# Fitting a nanobody to a bacterial glutaredoxin

The surface this nanobody covers is a patch of loops and helices on a bacterial glutaredoxin, where nonpolar side chains sit among polar groups. Glutaredoxins are small redox proteins with a cysteine-containing active site.

The target sequence: MKIQIYTTQICPFCTAAKQLLSSKALPFDEIKVDNNPNLRAEMERLSGQYTVPQIWVSGSHVGGYTDLVECDRSGRLDAMLDD

The starting binder: QVQLVESGGGPVEAGGSLRLSCAASGRTVRGLYMAWFRQAPGKEREFLSVLVWEINTYSIADSVKGRFTMSRDPAKITVYLQMNGLKPEDTAVYYCAAGYGPESDYFGDEKEYDDWGQGTQVTVSS

Predicted complex (target, then binder):
Amino acid sequence: MKIQIYTTQICPFCTAAKQLLSSKALPFDEIKVDNNPNLRAEMERLSGQYTVPQIWVSGSHVGGYTDLVECDRSGRLDAMLDD
Amino acid sequence: QVQLVESGGGPVEAGGSLRLSCAASGRTVRGLYMAWFRQAPGKEREFLSVLVWEINTYSIADSVKGRFTMSRDPAKITVYLQMNGLKPEDTAVYYCAAGYGPESDYFGDEKEYDDWGQGTQVTVSS
């Protein structure tokens, strides 16, 4: 899918990010990093960030929940998906 | 720090429902997150749910997903735990907890919470 999101189970911001994507009918791949130190380390290397959620759209790193909200409000999210 | 006052506990028959309330006395909701934990006799304290106030969104532990939900009253600093389909295994002291801060991956850890209520007893009879 064009969208990937790294999450954990106990993560209200992850829930909010998934709700935003679902409200726009945007499918996504969820990558759960709970109890998976190798996968979390991969997320950290790819994003430069330690926290969840972390979102990619069409291969580009958007950031966390706040970044996704801004990406959507600015129209950039829709533009990234039209490519 | 904030004072947390839980209420709504008590005896209930299996299959029944209860709604727990936790009122916080505090100056601000900036960065506030509030959680429910429980502790059954002889067991470690167990994380149930956490709500991040600013986004009005919660996460819930798998052990109670589908039966318990969390919510808030936006008019006052109060959160609720709605407990449905109660089982004898849900018998415990239920604790409200509060913390402040940015995003965290550790909301299920007791050490993330600065303030705790006294607890309210829930007893589920078979």

Residues are numbered sequentially along each chain, with no antibody numbering scheme. All structures and binding outcomes here are computed, not measured.

At the start, the binder's CDR2 residues Val50, Val52, Ile55, Thr57 and Ser59 gather around target Pro12, as does Phe107 from CDR3. Binder Glu103 lies against target Phe13, and binder Asp105 pairs with target Arg40. From the framework, Phe47 meets target Ile10 and Asp62 hydrogen-bonds to target Gln9.

Each trial makes one or more substitutions in the template, meaning the best design so far, and is compared with it.

## Trial 1: P102S

How does binding shift, if at all, with P102S? Predicted binding holds about level. Neither proline nor serine at this CDR3 position keeps steady contact with the target, and the loop appears to tolerate losing the rigid ring. The template stays.

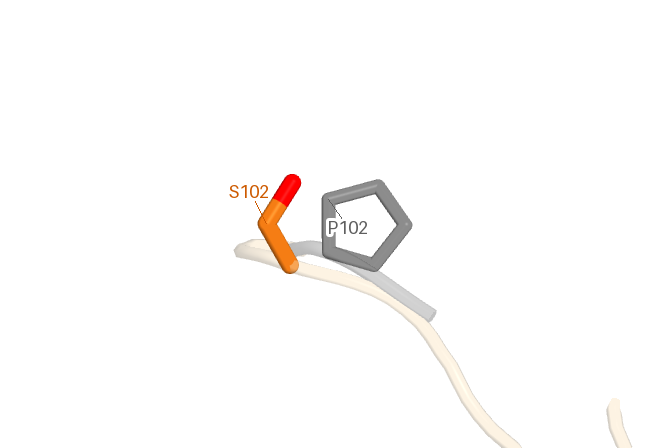
P102S, with no target residue close enough to draw; close-ups show old side chains in gray, new ones in orange and target residues in blue. In every panel, a dashed line is a polar contact in that particular model; some don't hold up in repeat predictions, and the text doesn't count them.

## Trial 2: Y58P

What does Y58P do to affinity? Predicted affinity falls, and the substitution is dropped. Tyr58 in CDR2 only grazes target Pro12 and Thr15, yet with proline the binder has no reliable modelled placement. Proline restricts the backbone and removes an amide hydrogen, which may disturb the contacting neighbours, binder Thr57 and Ser59.

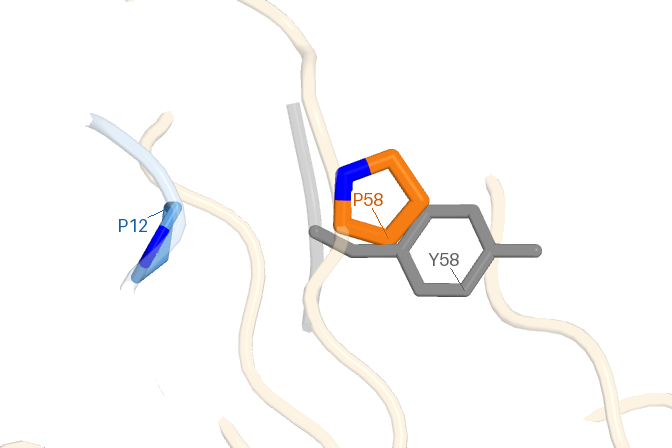
Y58P beside target Pro12.

## Trial 3: D105H

Would D105H make the complex more or less stable? It is modelled as about equally stable, so the template stands. Asp105 in CDR3 forms a salt bridge with target Arg40, whereas histidine merely brushes Arg40 and Tyr50. The charge pair seems dispensable here, perhaps because water competes for both partners.

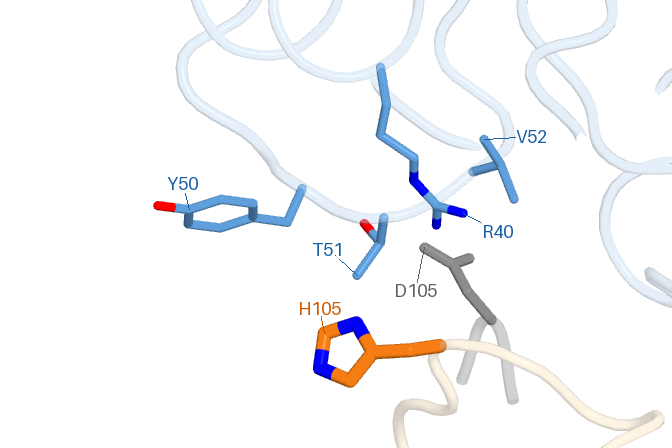
D105H with target Arg40, Tyr50, Thr51 and Val52.

## Trial 4: I55P

Can the I55P variant out-bind the template? No, it is predicted to fall short and is set aside. Ile55 in CDR2 rests on target Pro12 and Phe13. Proline meets target Tyr65 instead, and binder Ser59 also loses its packing against Pro12. The small ring is probably a poor cover for this nonpolar patch.

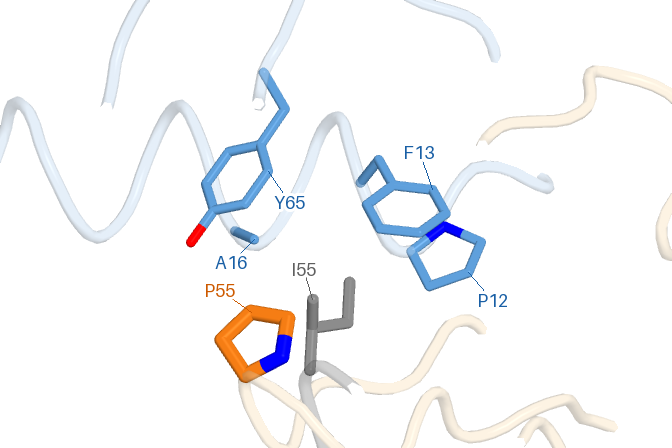
I55P with target Pro12, Phe13, Ala16 and Tyr65.

## Trial 5: I55W

Would the I55W variant bind less well than the template? Yes, it is expected to, and isoleucine stays. With tryptophan replacing the side chain that covers target Pro12 and Phe13, the model cannot place the binder with confidence. The broad indole may be too large for the space.

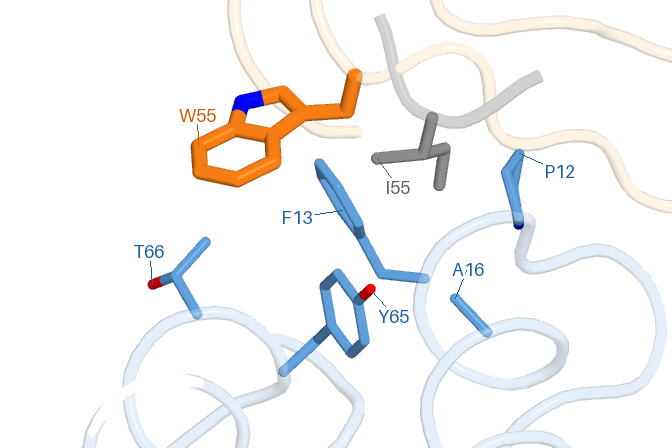
I55W with target Pro12, Phe13, Ala16, Tyr65 and Thr66.

## Trial 6: F107Y

Which way does F107Y move binding? Predicted binding moves up, and this variant becomes the template. Both rings at this CDR3 position lie against target Pro12, a favorable pairing of an aromatic face with proline. The added hydroxyl makes no evident hydrogen bond to the target, so the contacts leave the gain unexplained.

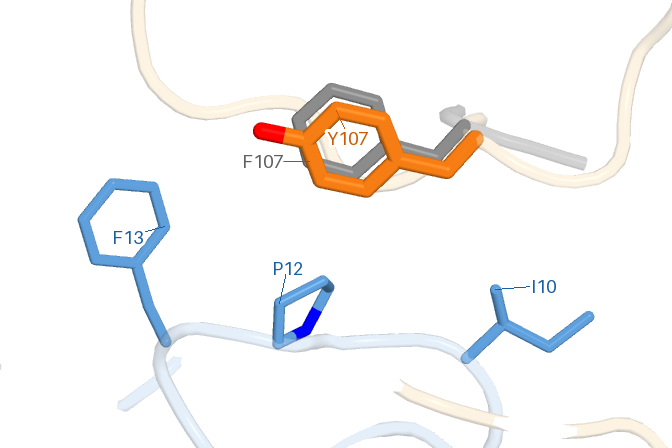
F107Y with target Ile10, Pro12 and Phe13.

## Trial 7: Y58V, E103K and Y107S

How do Y58V, E103K and Y107S together affect affinity? Computed affinity drops sharply, and none is kept. The set shrinks a peripheral CDR2 residue, reverses the charge beside target Phe13 and removes a ring from target Pro12. No dependable pose emerges, and the blame cannot be divided from this trial alone.

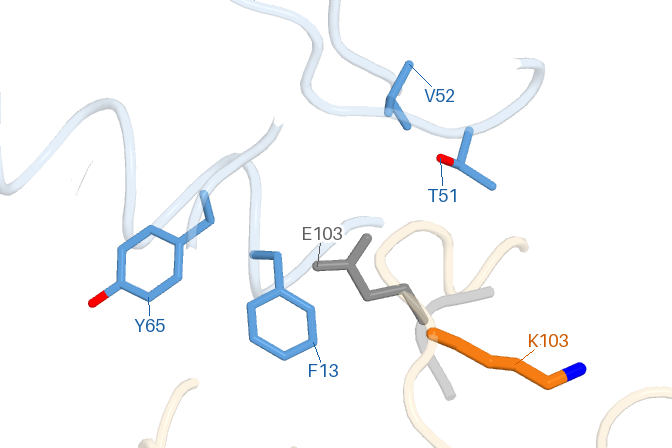
E103K with target Phe13, Thr51, Val52 and Tyr65.

## Trial 8: R30S, T57I and P102S

With R30S, T57I and P102S, is the complex more or less stable? Its predicted stability is about the same, and the template is unchanged. Position 30 in CDR1 has no steady target contact either way. Ile57 covers target Pro12, Thr15 and Ala16, just as threonine does. Ser102 skims target Phe13, and binder Glu103 gains a hydrogen bond to the backbone of target Tyr65, without a net benefit.

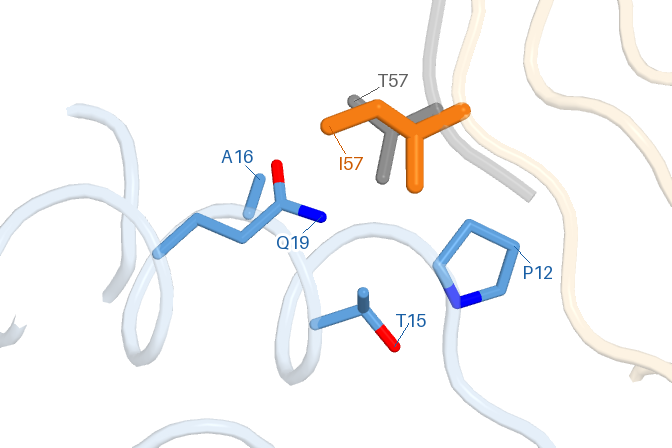
T57I with target Pro12, Thr15, Ala16 and Gln19.

## Trial 9: I55L

Can I55L beat the template? No, its modelled binding is weaker, and it is discarded. Leucine keeps target Phe13 and reaches Tyr65, but gives up Pro12. It has the same atoms as isoleucine and branches farther from the backbone, so this site seems to select for shape as well as hydrophobicity.

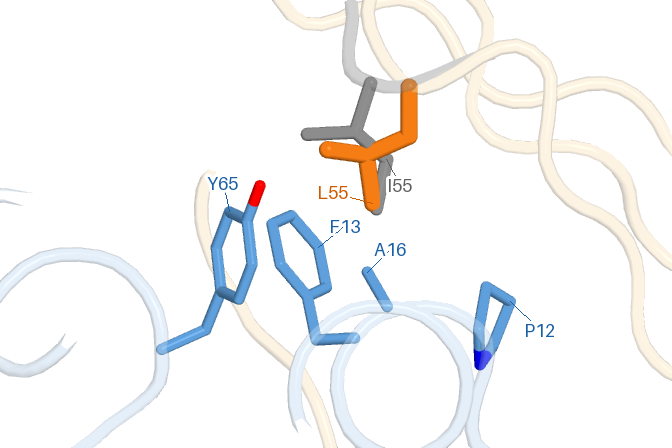
I55L with target Pro12, Phe13, Ala16 and Tyr65.

## Trial 10: R30S, E103D and E112Q

Would a variant with R30S, E103D and E112Q bind less well? No, it is predicted to bind about as well, and the template stays. Position 30 and CDR3 position 112 make no lasting target contact before or after. Aspartate at 103 still rests on target Phe13, so the shorter acid appears adequate in this setting.

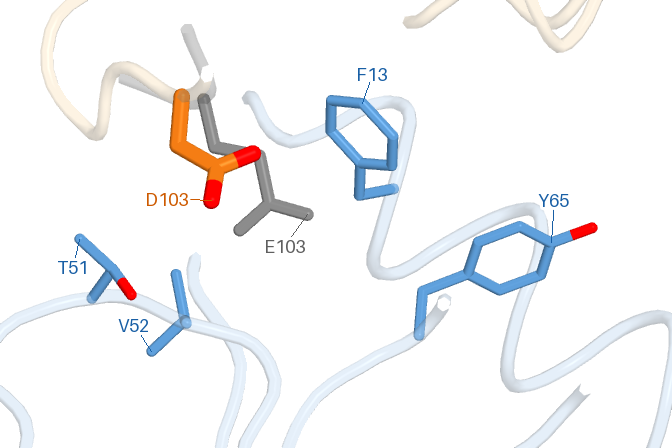
E103D with target Phe13, Thr51, Val52 and Tyr65.

## Trial 11: Y58F

Does binding shift with Y58F? There is no clear predicted shift, so tyrosine remains. Phenylalanine keeps a glancing contact with target Thr15 but not Pro12, and binder Thr57 slips off target Ala16. The hydroxyl seems to matter little, which fits the idea that proline's trouble here involves the backbone.

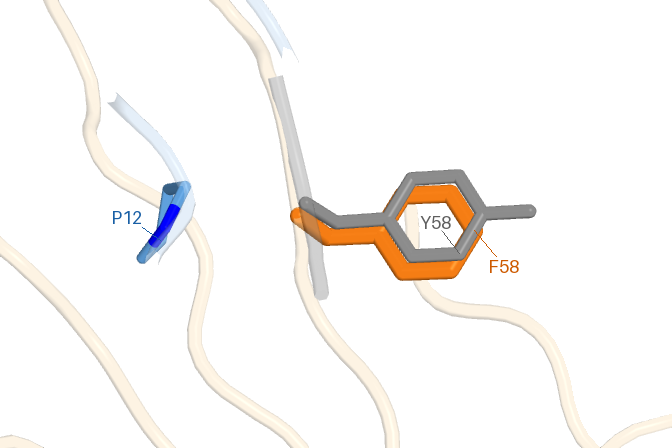
Y58F beside target Pro12.

## Trial 12: I55A, T57I and D105S

What is the effect of I55A, T57I and D105S on affinity? Predicted affinity falls steeply, and the set is rejected. The binder has no convincing placement. Alanine removes most of the side chain covering target Pro12 and Phe13, while serine replaces the carboxylate that engages target Arg40 and the backbone of target Val52. T57I is tolerated in trial 8, making the other two likelier causes, though neither is isolated.

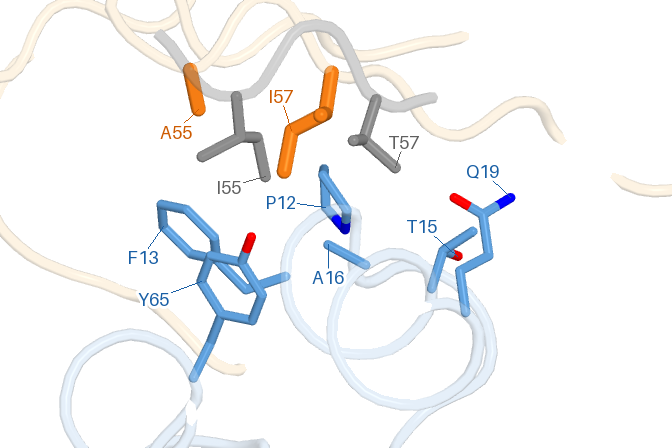
T57I and I55A with target Pro12, Phe13, Thr15, Ala16, Gln19 and Tyr65.

## Trial 13: T57I, P102S and Y106F

Would T57I, P102S and Y106F leave the complex more or less stable? It is computed to be more stable, and all three enter the template. Ile57 keeps threonine's contacts with target Pro12, Thr15 and Ala16, and Ser102 has no steady partner. In CDR3, Phe106 settles against target Tyr50, where tyrosine had no consistent contact. Binder Glu103 gains a hydrogen bond to the target's Tyr65 backbone, and binder Asp105 now packs against target Val52.

The new aromatic contact is a plausible contributor, since the other two substitutions tie in trial 8. That trial also carries R30S, however, so Y106F cannot take sole credit.

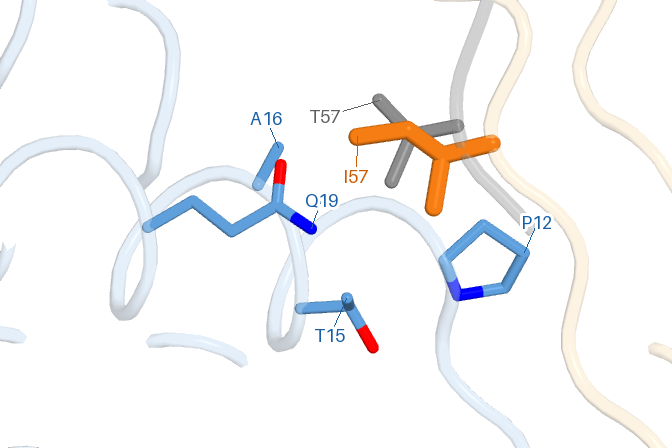
T57I with target Pro12, Thr15, Ala16 and Gln19.

## Trial 14: I57V

Can the I57V variant outdo the template? No, it falls short in the prediction, and Ile57 stays. Valine holds target Pro12 and Thr15 but no longer reaches Ala16. Binder Ile55 also loses target Pro12, although binder Asp105 gains packing against target Arg40. In this template, isoleucine's extra carbon seems to help seat CDR2 on the helix.

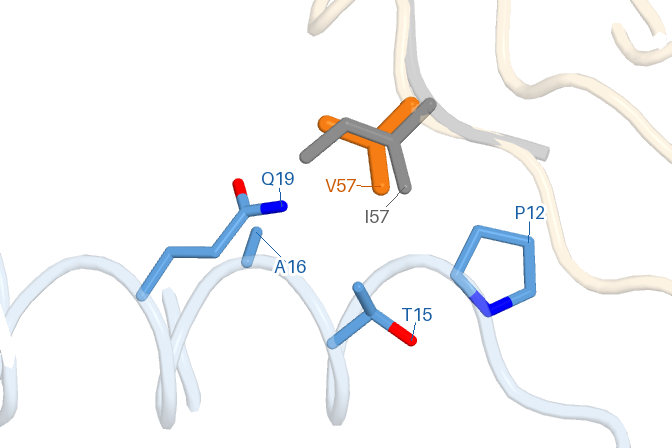
I57V with target Pro12, Thr15, Ala16 and Gln19.

## Trial 15: E103Y

Would E103Y bind less well than the template? Yes, predicted binding is weaker, so glutamate stays. Glu103 now lies against target Phe13 and Tyr65, hydrogen-bonding to the backbone of Tyr65 and Thr66 and to the Thr66 side chain. Tyrosine keeps Phe13 and a bond to Thr66 but loses the backbone bonds, and binder Phe106 leaves target Tyr50. A carboxylate probably suits these backbone amides better than a bulky phenol.

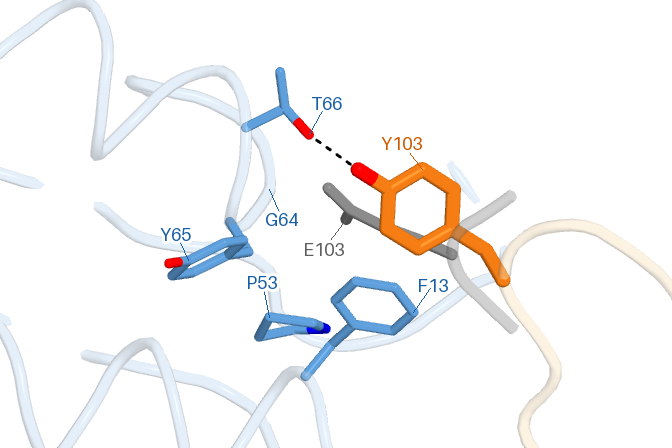
E103Y with target Phe13, Pro53, Gly64, Tyr65 and Thr66.

## Trial 16: Y107S

How does binding respond to Y107S? Predicted binding shifts far downward, and the variant is dropped. Serine abandons target Pro12 and only grazes Ile10. Binder Phe106 moves from target Tyr50 to Pro12 and Phe13, while binder Ile55 loses Pro12. The ring at 107 appears to organize the surrounding packing, and its loss could account for much of trial 7.

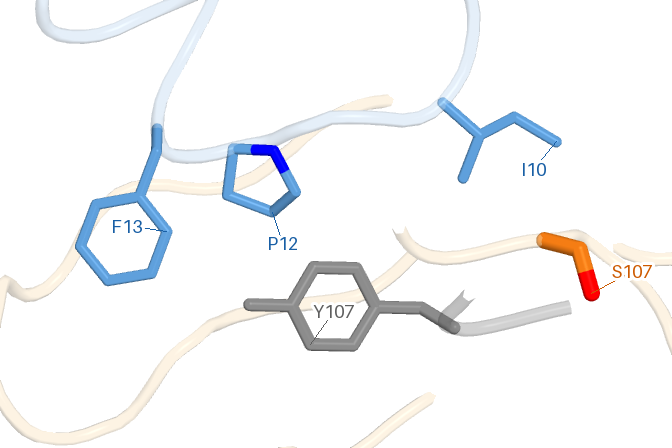
Y107S with target Ile10, Pro12 and Phe13.

## Trial 17: E103D

What does E103D alone do to affinity? Expected affinity decreases, and the template keeps glutamate. Aspartate loses the contacts with target Phe13, Tyr65 and Thr66, and just brushes Thr51. Binder Asp105 gains a hydrogen bond to the target's Val52 backbone, which does not compensate.

The same substitution is tolerated within trial 10, whose template lacks the bonds to Tyr65 and Thr66. Length probably matters once that network has formed.

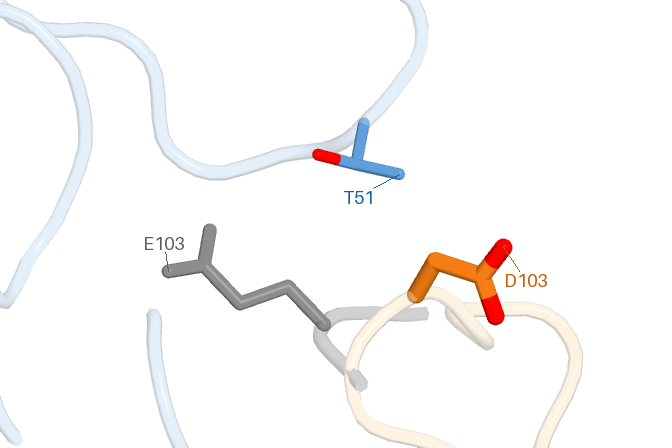
E103D near target Thr51, with the old binder laid onto the new pose.

## Trial 18: S59F, E103I and F106T

Is the complex more or less stable with S59F, E103I and F106T? It is predicted to be much less stable, and nothing carries forward. No trustworthy pose is found. Phenylalanine replaces a small CDR2 serine that nestles against target Ile10 and Pro12 and hydrogen-bonds to the Cys11 backbone. Isoleucine cannot make glutamate's hydrogen bonds, and threonine removes the ring from target Tyr50. Any of these could contribute.

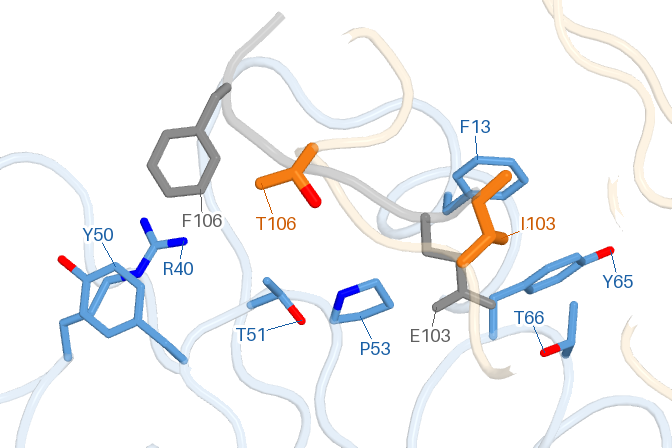
E103I and F106T with target Phe13, Arg40, Tyr50, Thr51, Pro53, Tyr65 and Thr66.

## Trial 19: G108P

Can the G108P variant out-bind the template? Yes, it is predicted to, and it is kept. Gly108 in CDR3 hardly reaches target Ile10, whereas proline presses against it. Binder Glu103 adds packing with target Gly64, Phe106 with target Thr51, and Asp105 hydrogen-bonds to the target's Val52 backbone. Proline likely supplies nonpolar surface while steadying the loop.

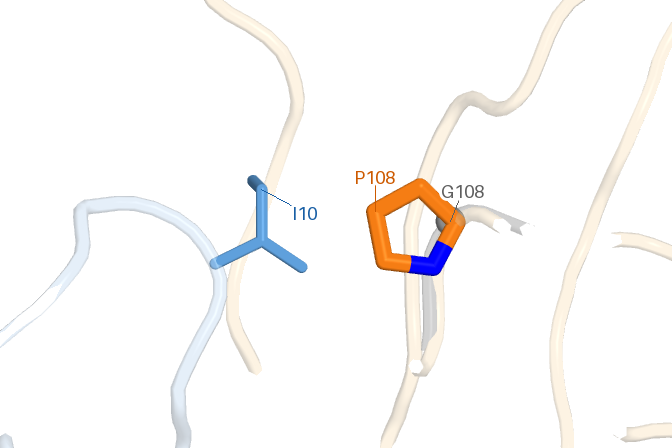
G108P beside target Ile10.

## The resulting design

The best design carries T57I, P102S, Y106F, F107Y and G108P. It is predicted to bind far better than the starting nanobody, with a confidently modelled interface.

Its sequence: QVQLVESGGGPVEAGGSLRLSCAASGRTVRGLYMAWFRQAPGKEREFLSVLVWEINIYSIADSVKGRFTMSRDPAKITVYLQMNGLKPEDTAVYYCAAGYGSESDFYPDEKEYDDWGQGTQVTVSS

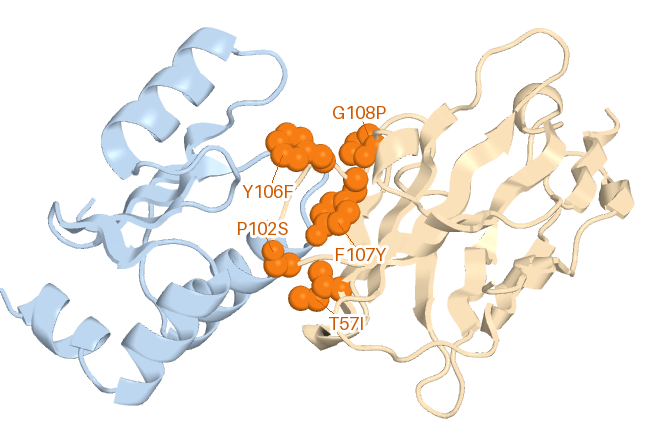
The whole final complex, with the target in pale blue, the binder in pale orange and side chains that differ from the start as orange spheres.

## What this target wants from a binder

The predictions favor closely fitted nonpolar packing around target Pro12 and Phe13. On the binder, that means isoleucine at 55, isoleucine at 57 reaching target Ala16, and an aromatic ring at 107, preferably tyrosine. Binder Val50 and Val52 complete this cluster, though neither is varied.

On either side, the favored design places Pro108 against target Ile10 and Phe106 against target Tyr50 and Thr51. Position 103 needs glutamate's reach and carboxylate to engage target Tyr65 and Thr66. Binder Ser59 and Asp62 supply further hydrogen bonds, but their individual worth is untested. Binder positions 30, 102 and 112 look tolerant, and Asp105's salt bridge is replaceable, at least in the starting design.

The predictions argue against proline at 55 or 58, a larger or differently branched residue at 55, valine at 57, serine at 107, and aspartate or tyrosine at 103 once its hydrogen bonds are in place.